Biochemist: The target is a bacterial phosphohistidine phosphatase: MKRLFIIRHAKSSWSEPGRDDFDRPLGKRGKKDGPEMAKRLGDAGIHPDLIVASPAKRAKKTAQFMADGTGYDPEAIRYDDDLYLGTISYHLQLLATLFIQVDTLFLVGHNDTLTRLAEHLSGKNIGNVPTCGIVALEYADEPGFTATAGTGRLLFFWFPKDGEK

The starting minibinder is: MSDSDLQAAFLRFLARRHGGDIEAVRRRLEEDENGEYDDLVRLFRRMRHAARNGSASDIDSVEFVKRFMGYSDDDIAELRRLAQ

In silico complex, binder last:
């Protein structure tokens, strides 16, 4: 089985005017949600072979929480500069390359691209992936991962407050 | 224009949707659980990148923002002018 976890970075802070967007940190909410969602993955027995993340501060910190919660070495996280502003096409090409060698992949990045990626691969109407939301997709070993629309089977869509009434 | 000046202009753009109340926008930015304002900031950065490099790489982000936040073509044109 090939498994893809599409993870949007946790809630950022807006408390420091004039800070460059690339360097904008997680806010109080994101620092709470990150570890909670990472624990939820770990409790479900989900362990990545690779975490690839945008190097933007908020995505980097989210990826570190995901590593901690799933028993992955945070120093082994791969950062890809082109995930910060990259197209859906770039994300698809990167995934196809990475799934040649790994079975379970965490991709930590940014909307709108991650919502569109999740909808493309699953063929489902996700609507919006909220901050620290996780879309999990599964592929059979044959043919494995493909970039073709609707080929990923949606396992779950988790996000902070997804049980809120 | 400095980063601080751009942020101020962006906040005023957002405030027009809330009756000009900049403090209401600041509260919504901190309370935005869906990350909608992160999405708008990323659209703005794509627009500035496109303007400086002569690229049109922001089209998909414009479509997302219009679909999920109800921004009009006039709103997008104003945001694009600010990104110059």
């Amino acid at each position: 089985m090939k498994r893809l976890f599409i993870i949007r970075h946790a809630k950022s802070s807006w408390s420091e005017p004039g800070r460059d967007d690339f360097d904008r940190p997680l806010g109080k909410r994101g620092k709470k949600d990150g570890p909670e969602m990472a624990k939820r993955l770990g409790d479900a027995g989900i362990h990545p072979d690779l975490i690839v993340a945008s190097p933007a501060k908020r995505a980097k910190k989210t990826a570190q929480f995901m590593a901690d919660g799933t028993g992955y070495d945070p120093e082994a996280i791969r950062y890809d500069d082109d995930l910060y502003l990259g197209t859906i096409s770039y994300h698809l090409q990167l995934l196809a390359t990475l799934f040649i060698q790994v079975d379970t992949l965490f991709l930590v990045g940014h909307n709108d691209t991650l919502t569109r990626l999740a909808e493309h691969l699953s063929g489902k109407n996700i609507g919006n992936v909220p901050t620290c939301g996780i879309v999990a997709l599964e592929y059979a070993d044959e043919p494995g991962f493909t970039a073709t629309a609707g080929t990923g089977r949606l396992l779950f869509f988790w996000f902070p407050k997804d049980g809120e009434k | 224009m400095s980063d601080s000046d751009l942020q101020a202009a962006f906040l005023r753009f957002l405030a027009r949707r809330h009756g000009g109340d900049i403090e209401a926008v600041r509260r919504r930015l901190e309370e935005d659980e869906n990350g909608e304002y992160d999405d708008l900031v990323r659209l703005f950065r794509r627009m500035r990148h496109a303007a400086r490099n002569g690229s049109a790489s922001d089209i998909d982000s414009v479509e997302f923002v219009k679909r999920f936040m109800g921004y009009s073509d006039d709103d997008i044109a104003e945001l694009r002018r600010l990104a110059q």

Structural biologist: All the structures and outcomes here are computed rather than measured, so real binding may differ.

Biochemist: The first trial changes binder arginine 67 to lysine. The arginine forms a salt bridge with target Glu119. Might the variant be expected to bind more poorly?

Structural biologist: No; predicted binding is similar, and the starting design remains our baseline. Lysine keeps the positive charge, but the modelled pose is too uncertain to say whether the bridge survives.

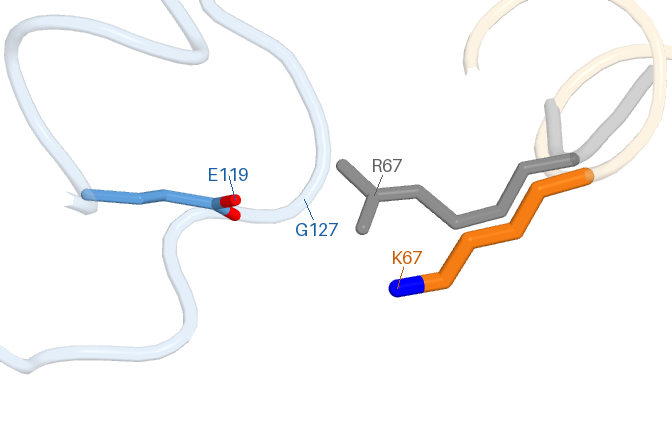
Arginine 67 to lysine near target Glu119 and Gly127, with the old side chain grey, the new one orange and target residues blue. Only one of the repeated predictions is pictured each time, with dashes for its possible hydrogen bonds; the description keeps to bonds found in a majority of the models.

Biochemist: Binder Phe64 rests against target Asp112 and Thr115. Comment on whether phenylalanine 64 to histidine favours or disfavours binding.

Structural biologist: It is predicted to do neither, so Phe64 stays. Histidine still meets Asp112, though not Thr115, suggesting that a smaller, more polar ring is tolerated.

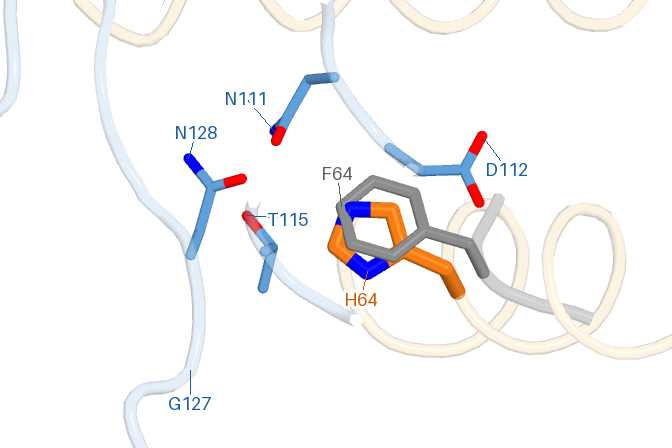
Phenylalanine 64 to histidine, beside target Asp112 and Thr115.

Biochemist: Binder Arg46 hydrogen-bonds to target Thr113 and the backbone of Leu85 and Gly86. Could you help me understand how arginine 46 to tryptophan affects recognition?

Structural biologist: Recognition is expected to suffer, so the baseline stands. No reliable pose emerges, but a bulky, rigid ring may fit poorly where a flexible chain lay.

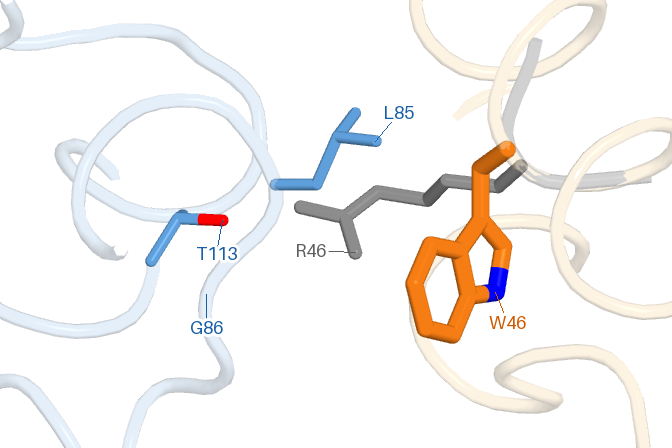
Arginine 46 to tryptophan, with target Leu85, Gly86 and Thr113.

Biochemist: Binder Leu29 touches target Trp14, and its backbone hydrogen-bonds to Lys11. Binder Asp38 hydrogen-bonds to target Ser12 and forms salt bridges with Arg24 and Arg58. What do leucine 29 to methionine and aspartate 38 to histidine together do to the strength of the complex?

Structural biologist: They weaken it in the prediction, and neither is kept. The new contacts are uncertain. Removing a negative charge from between two arginines is a plausible cause, though this trial cannot separate the mutations.

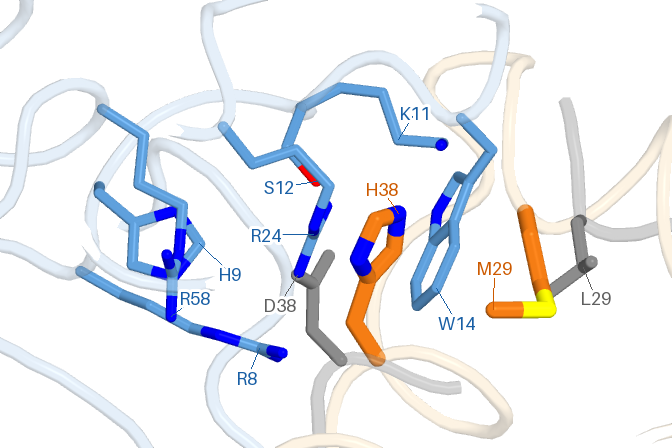
Aspartate 38 to histidine and leucine 29 to methionine, overlaid on the baseline pose near target Trp14, Arg24 and Arg58.

Biochemist: Binder Val41, in helix 3, sits against target Trp14 and Asp21. Evaluate valine 41 to serine: better binder, worse binder, or equivalent?

Structural biologist: A far better predicted binder, and the new baseline. Serine hydrogen-bonds to Asp21, whose carboxylate probably prefers a small hydroxyl group to valine's methyls. Binder Phe10 and Leu11 also come to lie against target Trp14, with Leu11 reaching target Pro17 too.

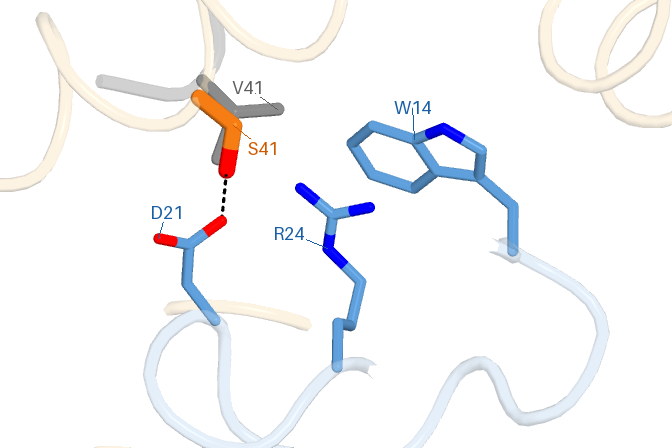
Valine 41 to serine, with target Trp14, Asp21 and Arg24.

Biochemist: Binder Ser61 hydrogen-bonds to target Asp112. Might changing serine 61 to lysine be expected to give poorer binding?

Structural biologist: Yes, poorer binding is expected, so serine stays. Lysine gains a salt bridge to Asp112 and a hydrogen bond to target Thr113. However, binder Arg42 loses its own bridge to Asp112, and binder Glu33 loses one to target Lys161. The lysine may be competing for a partner already in use.

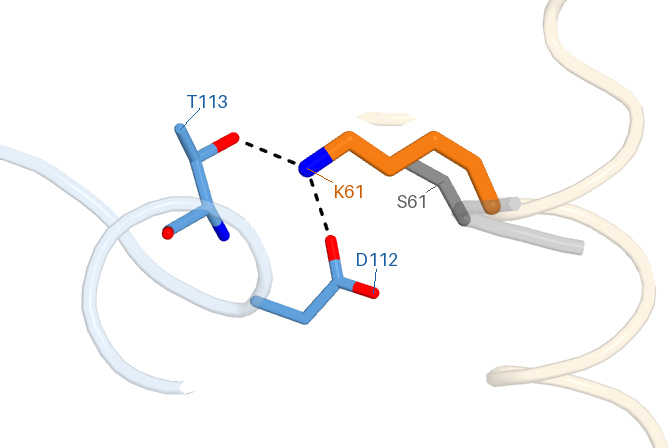
Serine 61 to lysine, beside target Asp112 and Thr113.

Biochemist: Binder Asp3 lies against the similarly charged target Asp20, and binder Asp60 against target Arg116. Does combining aspartate 3 to lysine with aspartate 60 to arginine favour or disfavour binding?

Structural biologist: Neither, as modelled, and the pair is left behind. Lys3 still touches Asp20, while Arg60 puts a positive charge beside Arg116. One pairing of like charges replaces another, but the separate effects are unknown. Binder Asp38 also loses its bridge to target Arg24.

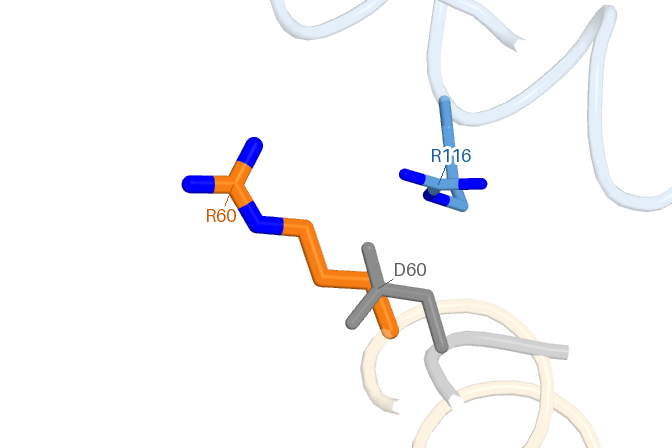
Aspartate 60 to arginine, beside target Arg116.

Biochemist: Binder Arg42 bridges to target Asp112, touches Leu85 and His110, and hydrogen-bonds to Thr113 and the backbone of Tyr84, Gly86 and Asn111. Binder Asp60 still touches target Arg116. I wonder how arginine 42 to lysine with aspartate 60 to serine affects recognition.

Structural biologist: Predicted recognition looks essentially the same, so the baseline holds. Lys42 keeps only the contacts with Tyr84 and His110, while Ser60 hydrogen-bonds to Arg116. Either the lost contacts matter little or gains elsewhere offset them.

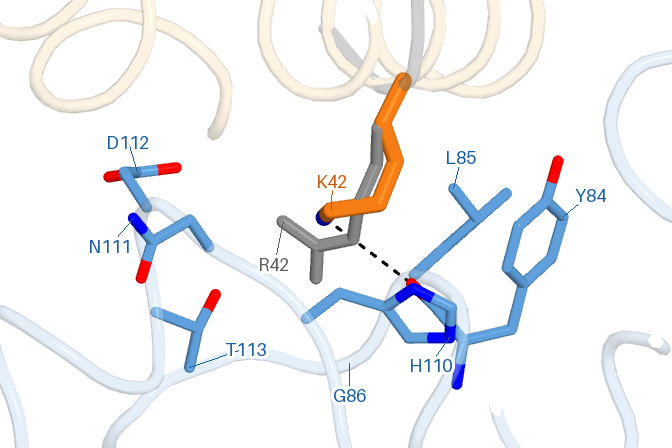
Arginine 42 to lysine, with target Tyr84, His110 and Asp112.

Biochemist: Binder Arg46 now leans on target Leu85 and hydrogen-bonds to its backbone. What does arginine 46 to alanine do to the strength of the complex?

Structural biologist: It is predicted to strengthen it, and Ala46 joins the baseline. Alanine only grazes Leu85, while binder Gln7 gains contacts with target Pro17 and Gly18. Since tryptophan fared worse here, a small side chain may let the binder settle more comfortably.

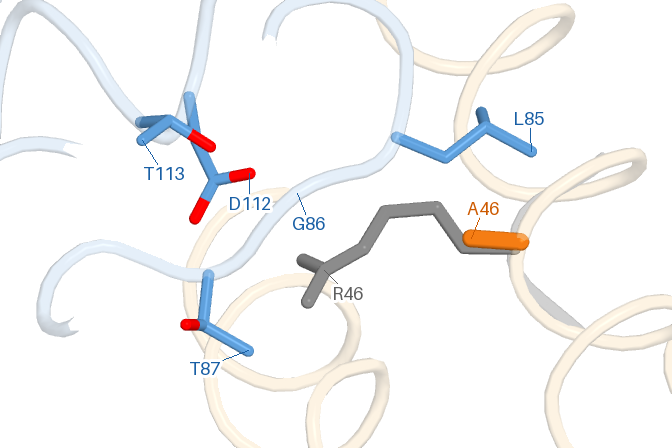
Arginine 46 to alanine, near target Leu85 and Gly86.

Biochemist: Binder Leu43 has no consistent target contact, and binder Phe68 just brushes target Gly127. Evaluate leucine 43 to phenylalanine with phenylalanine 68 to leucine: better, worse, or equivalent?

Structural biologist: A better binder by prediction, so both are carried forward. Neither new residue holds steadily to the target, although binder Asp58 gains a salt bridge to target Arg116. Repacking within the binder might be responsible, but neither mutation can take the credit alone.

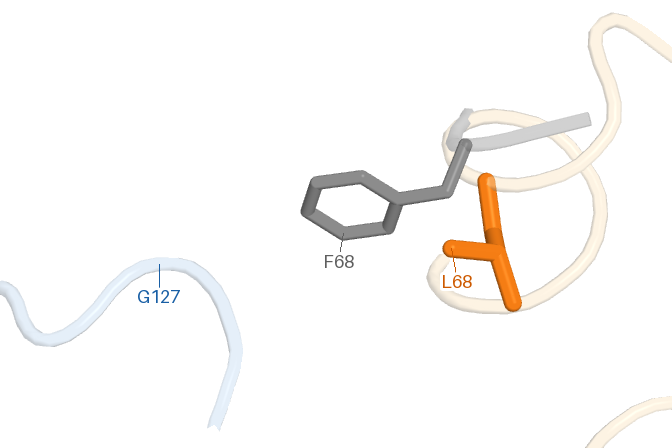
Phenylalanine 68 to leucine, near target Gly127.

Biochemist: Binder Gln7 hydrogen-bonds to the backbone of target Pro17 and touches Gly18, while binder Leu29 contacts target Lys11 and Trp14. Might glutamine 7 to aspartate with leucine 29 to aspartate give poorer binding?

Structural biologist: Yes, far poorer binding is expected, and both are dropped. Asp29 forms a salt bridge with Lys11 but leaves Trp14. Asp7 meets target Trp14 and Asp21, bringing two negative charges together. That repulsion and the loss of leucine's hydrophobic contact could each contribute.

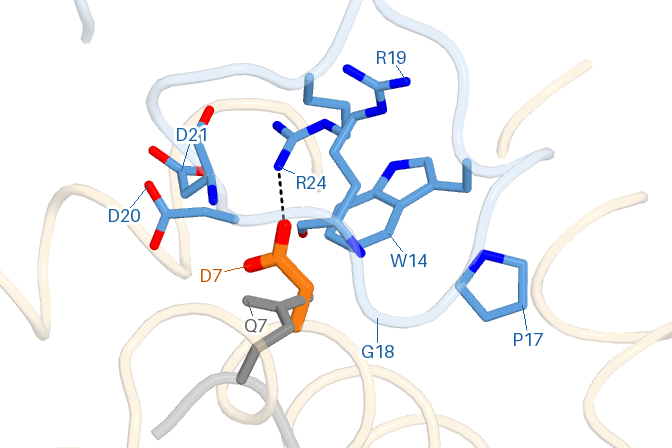
Glutamine 7 to aspartate, with target Trp14, Pro17, Gly18 and Asp21.

Biochemist: Binder Asp39 forms a salt bridge with target Arg8 and touches Asn111. Comment on whether aspartate 39 to histidine favours or disfavours binding.

Structural biologist: It disfavours binding in the model, so Asp39 remains. Histidine touches target Asn111 and hydrogen-bonds to the backbone of Asp112, but the bridge disappears. A mostly neutral ring is probably a poor substitute for a carboxylate facing arginine.

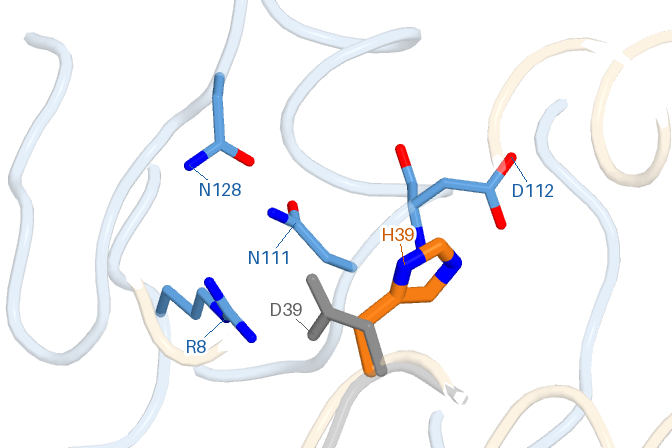
Aspartate 39 to histidine, with target Arg8, Asn111 and Asp112.

Biochemist: Binder Gly35, in a loop, hydrogen-bonds through its backbone to target Arg8. Could you explain the effect of glycine 35 to aspartate on recognition?

Structural biologist: Predicted recognition suffers, and glycine is retained. Aspartate keeps that bond, bridges to target Lys11 and hydrogen-bonds to the backbone of Ser12, so its own contacts don't explain the result. The loop may need glycine's flexibility, and binder Asp38 also ends up near the negative charge of target Asp21.

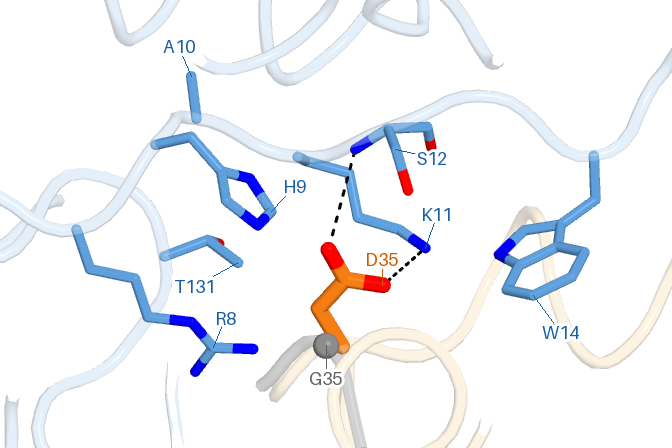
Glycine 35 to aspartate, among target Arg8, Lys11, Ser12 and Thr131.

Biochemist: Binder Asp38 touches target His9, hydrogen-bonds to Ser12 and bridges to Arg24 and Arg58. What does aspartate 38 to threonine do to the strength of the complex?

Structural biologist: It is predicted to weaken it greatly, so the baseline is unchanged. Threonine merely skims target His9, Ser12, Trp14 and Arg24, without the hydrogen bond or salt bridges. This basic pocket appears to need a negative charge, consistent with the earlier variant carrying His38.

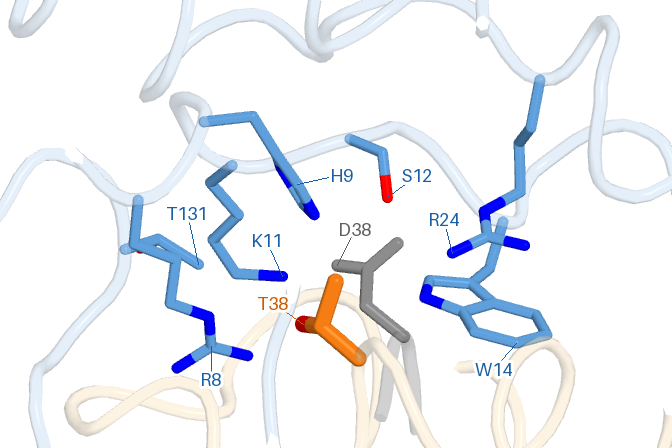
Aspartate 38 to threonine, among target His9, Ser12, Trp14 and Arg24.

Biochemist: Binder Ser41 hydrogen-bonds to target Asp21. Evaluate serine 41 to histidine: better binder, worse binder, or equivalent?

Structural biologist: A far worse binder, as computed, so serine stays. Histidine also hydrogen-bonds to Asp21 and lies against target Trp14, but binder Gln7 and Leu11 lose hold of target Pro17. Polarity alone seems insufficient: both histidine and valine may be too large here.

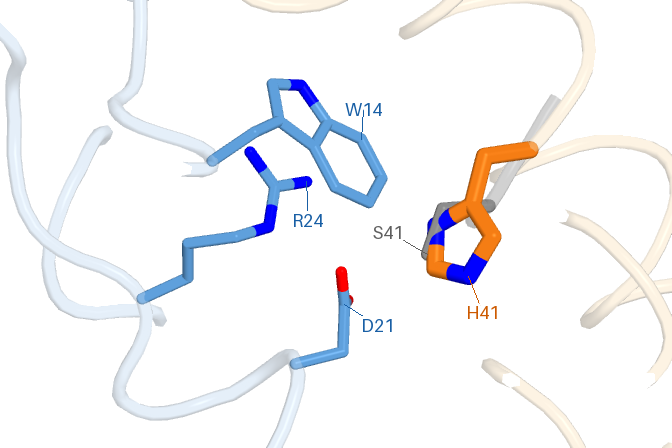
Serine 41 to histidine, with target Trp14, Asp21 and Arg24.

Biochemist: Binder Asp60 now forms a salt bridge with target Arg116. Might aspartate 60 to arginine, by itself, be expected to give poorer binding?

Structural biologist: No; it is predicted to bind better and becomes the baseline. Arg60 hardly reaches Arg116, and binder Arg42 loses a hydrogen bond to the backbone of target Asn111, so the contacts don't account for the gain. The same mutation made no clear difference alongside binder Lys3 on an earlier baseline, so context may matter.

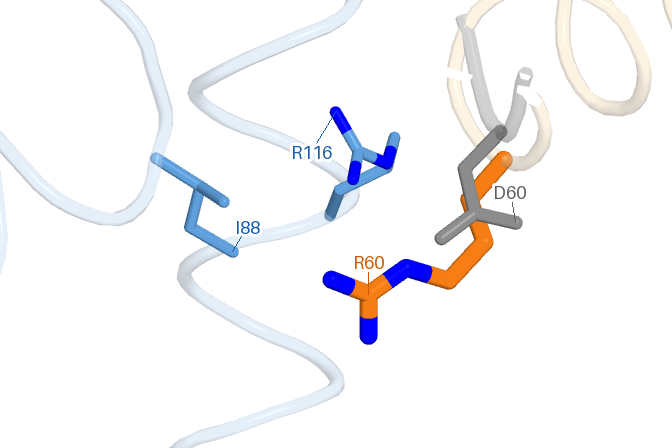
Aspartate 60 to arginine, near target Ile88 and Arg116.

Biochemist: Which design is best overall?

Structural biologist: That variant, which is predicted to bind far better than the start. It combines valine 41 to serine, leucine 43 to phenylalanine, arginine 46 to alanine, aspartate 60 to arginine and phenylalanine 68 to leucine.

Its sequence is: MSDSDLQAAFLRFLARRHGGDIEAVRRRLEEDENGEYDDLSRFFRAMRHAARNGSASDIRSVEFVKRLMGYSDDDIAELRRLAQ

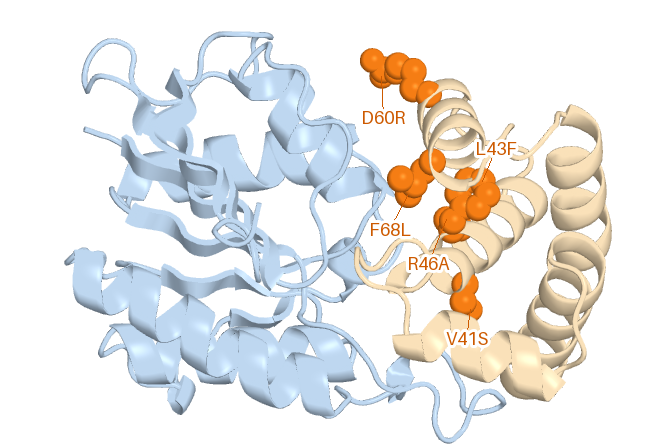
The final complex, with the target pale blue, the binder pale orange and side chains that differ from the start as orange spheres.

Biochemist: What does this target want from a binder?

Structural biologist: The predictions favour aspartates at binder positions 38 and 39, on helix 3, facing the target's basic pocket. Their partners shift: in the final model, Asp38 bridges to target Lys11, and Asp39 to target Arg8 and Arg58. The same helix does best with a small polar serine at 41, beside target Asp21, and a small alanine at 46. Binder Arg42 reaches target Tyr84 and Asp112, though lysine was tolerated in a paired mutation.

Around that core, the favoured design keeps Gly35 in its loop, Leu29 against target Trp14, and Ser61 and a ring at 64 beside target Asp112. Binder Phe43 and Leu68 help as a pair, and Arg60 helps in the final background, for unclear reasons.

The predictions argue against removing either central carboxylate, placing bulky rings at 41 or 46, or introducing lysine at 61, aspartate at 35, or aspartates at 7 and 29 together. Those last three variants each gain a salt bridge yet are expected to bind more poorly, so weigh any new contact against what it displaces.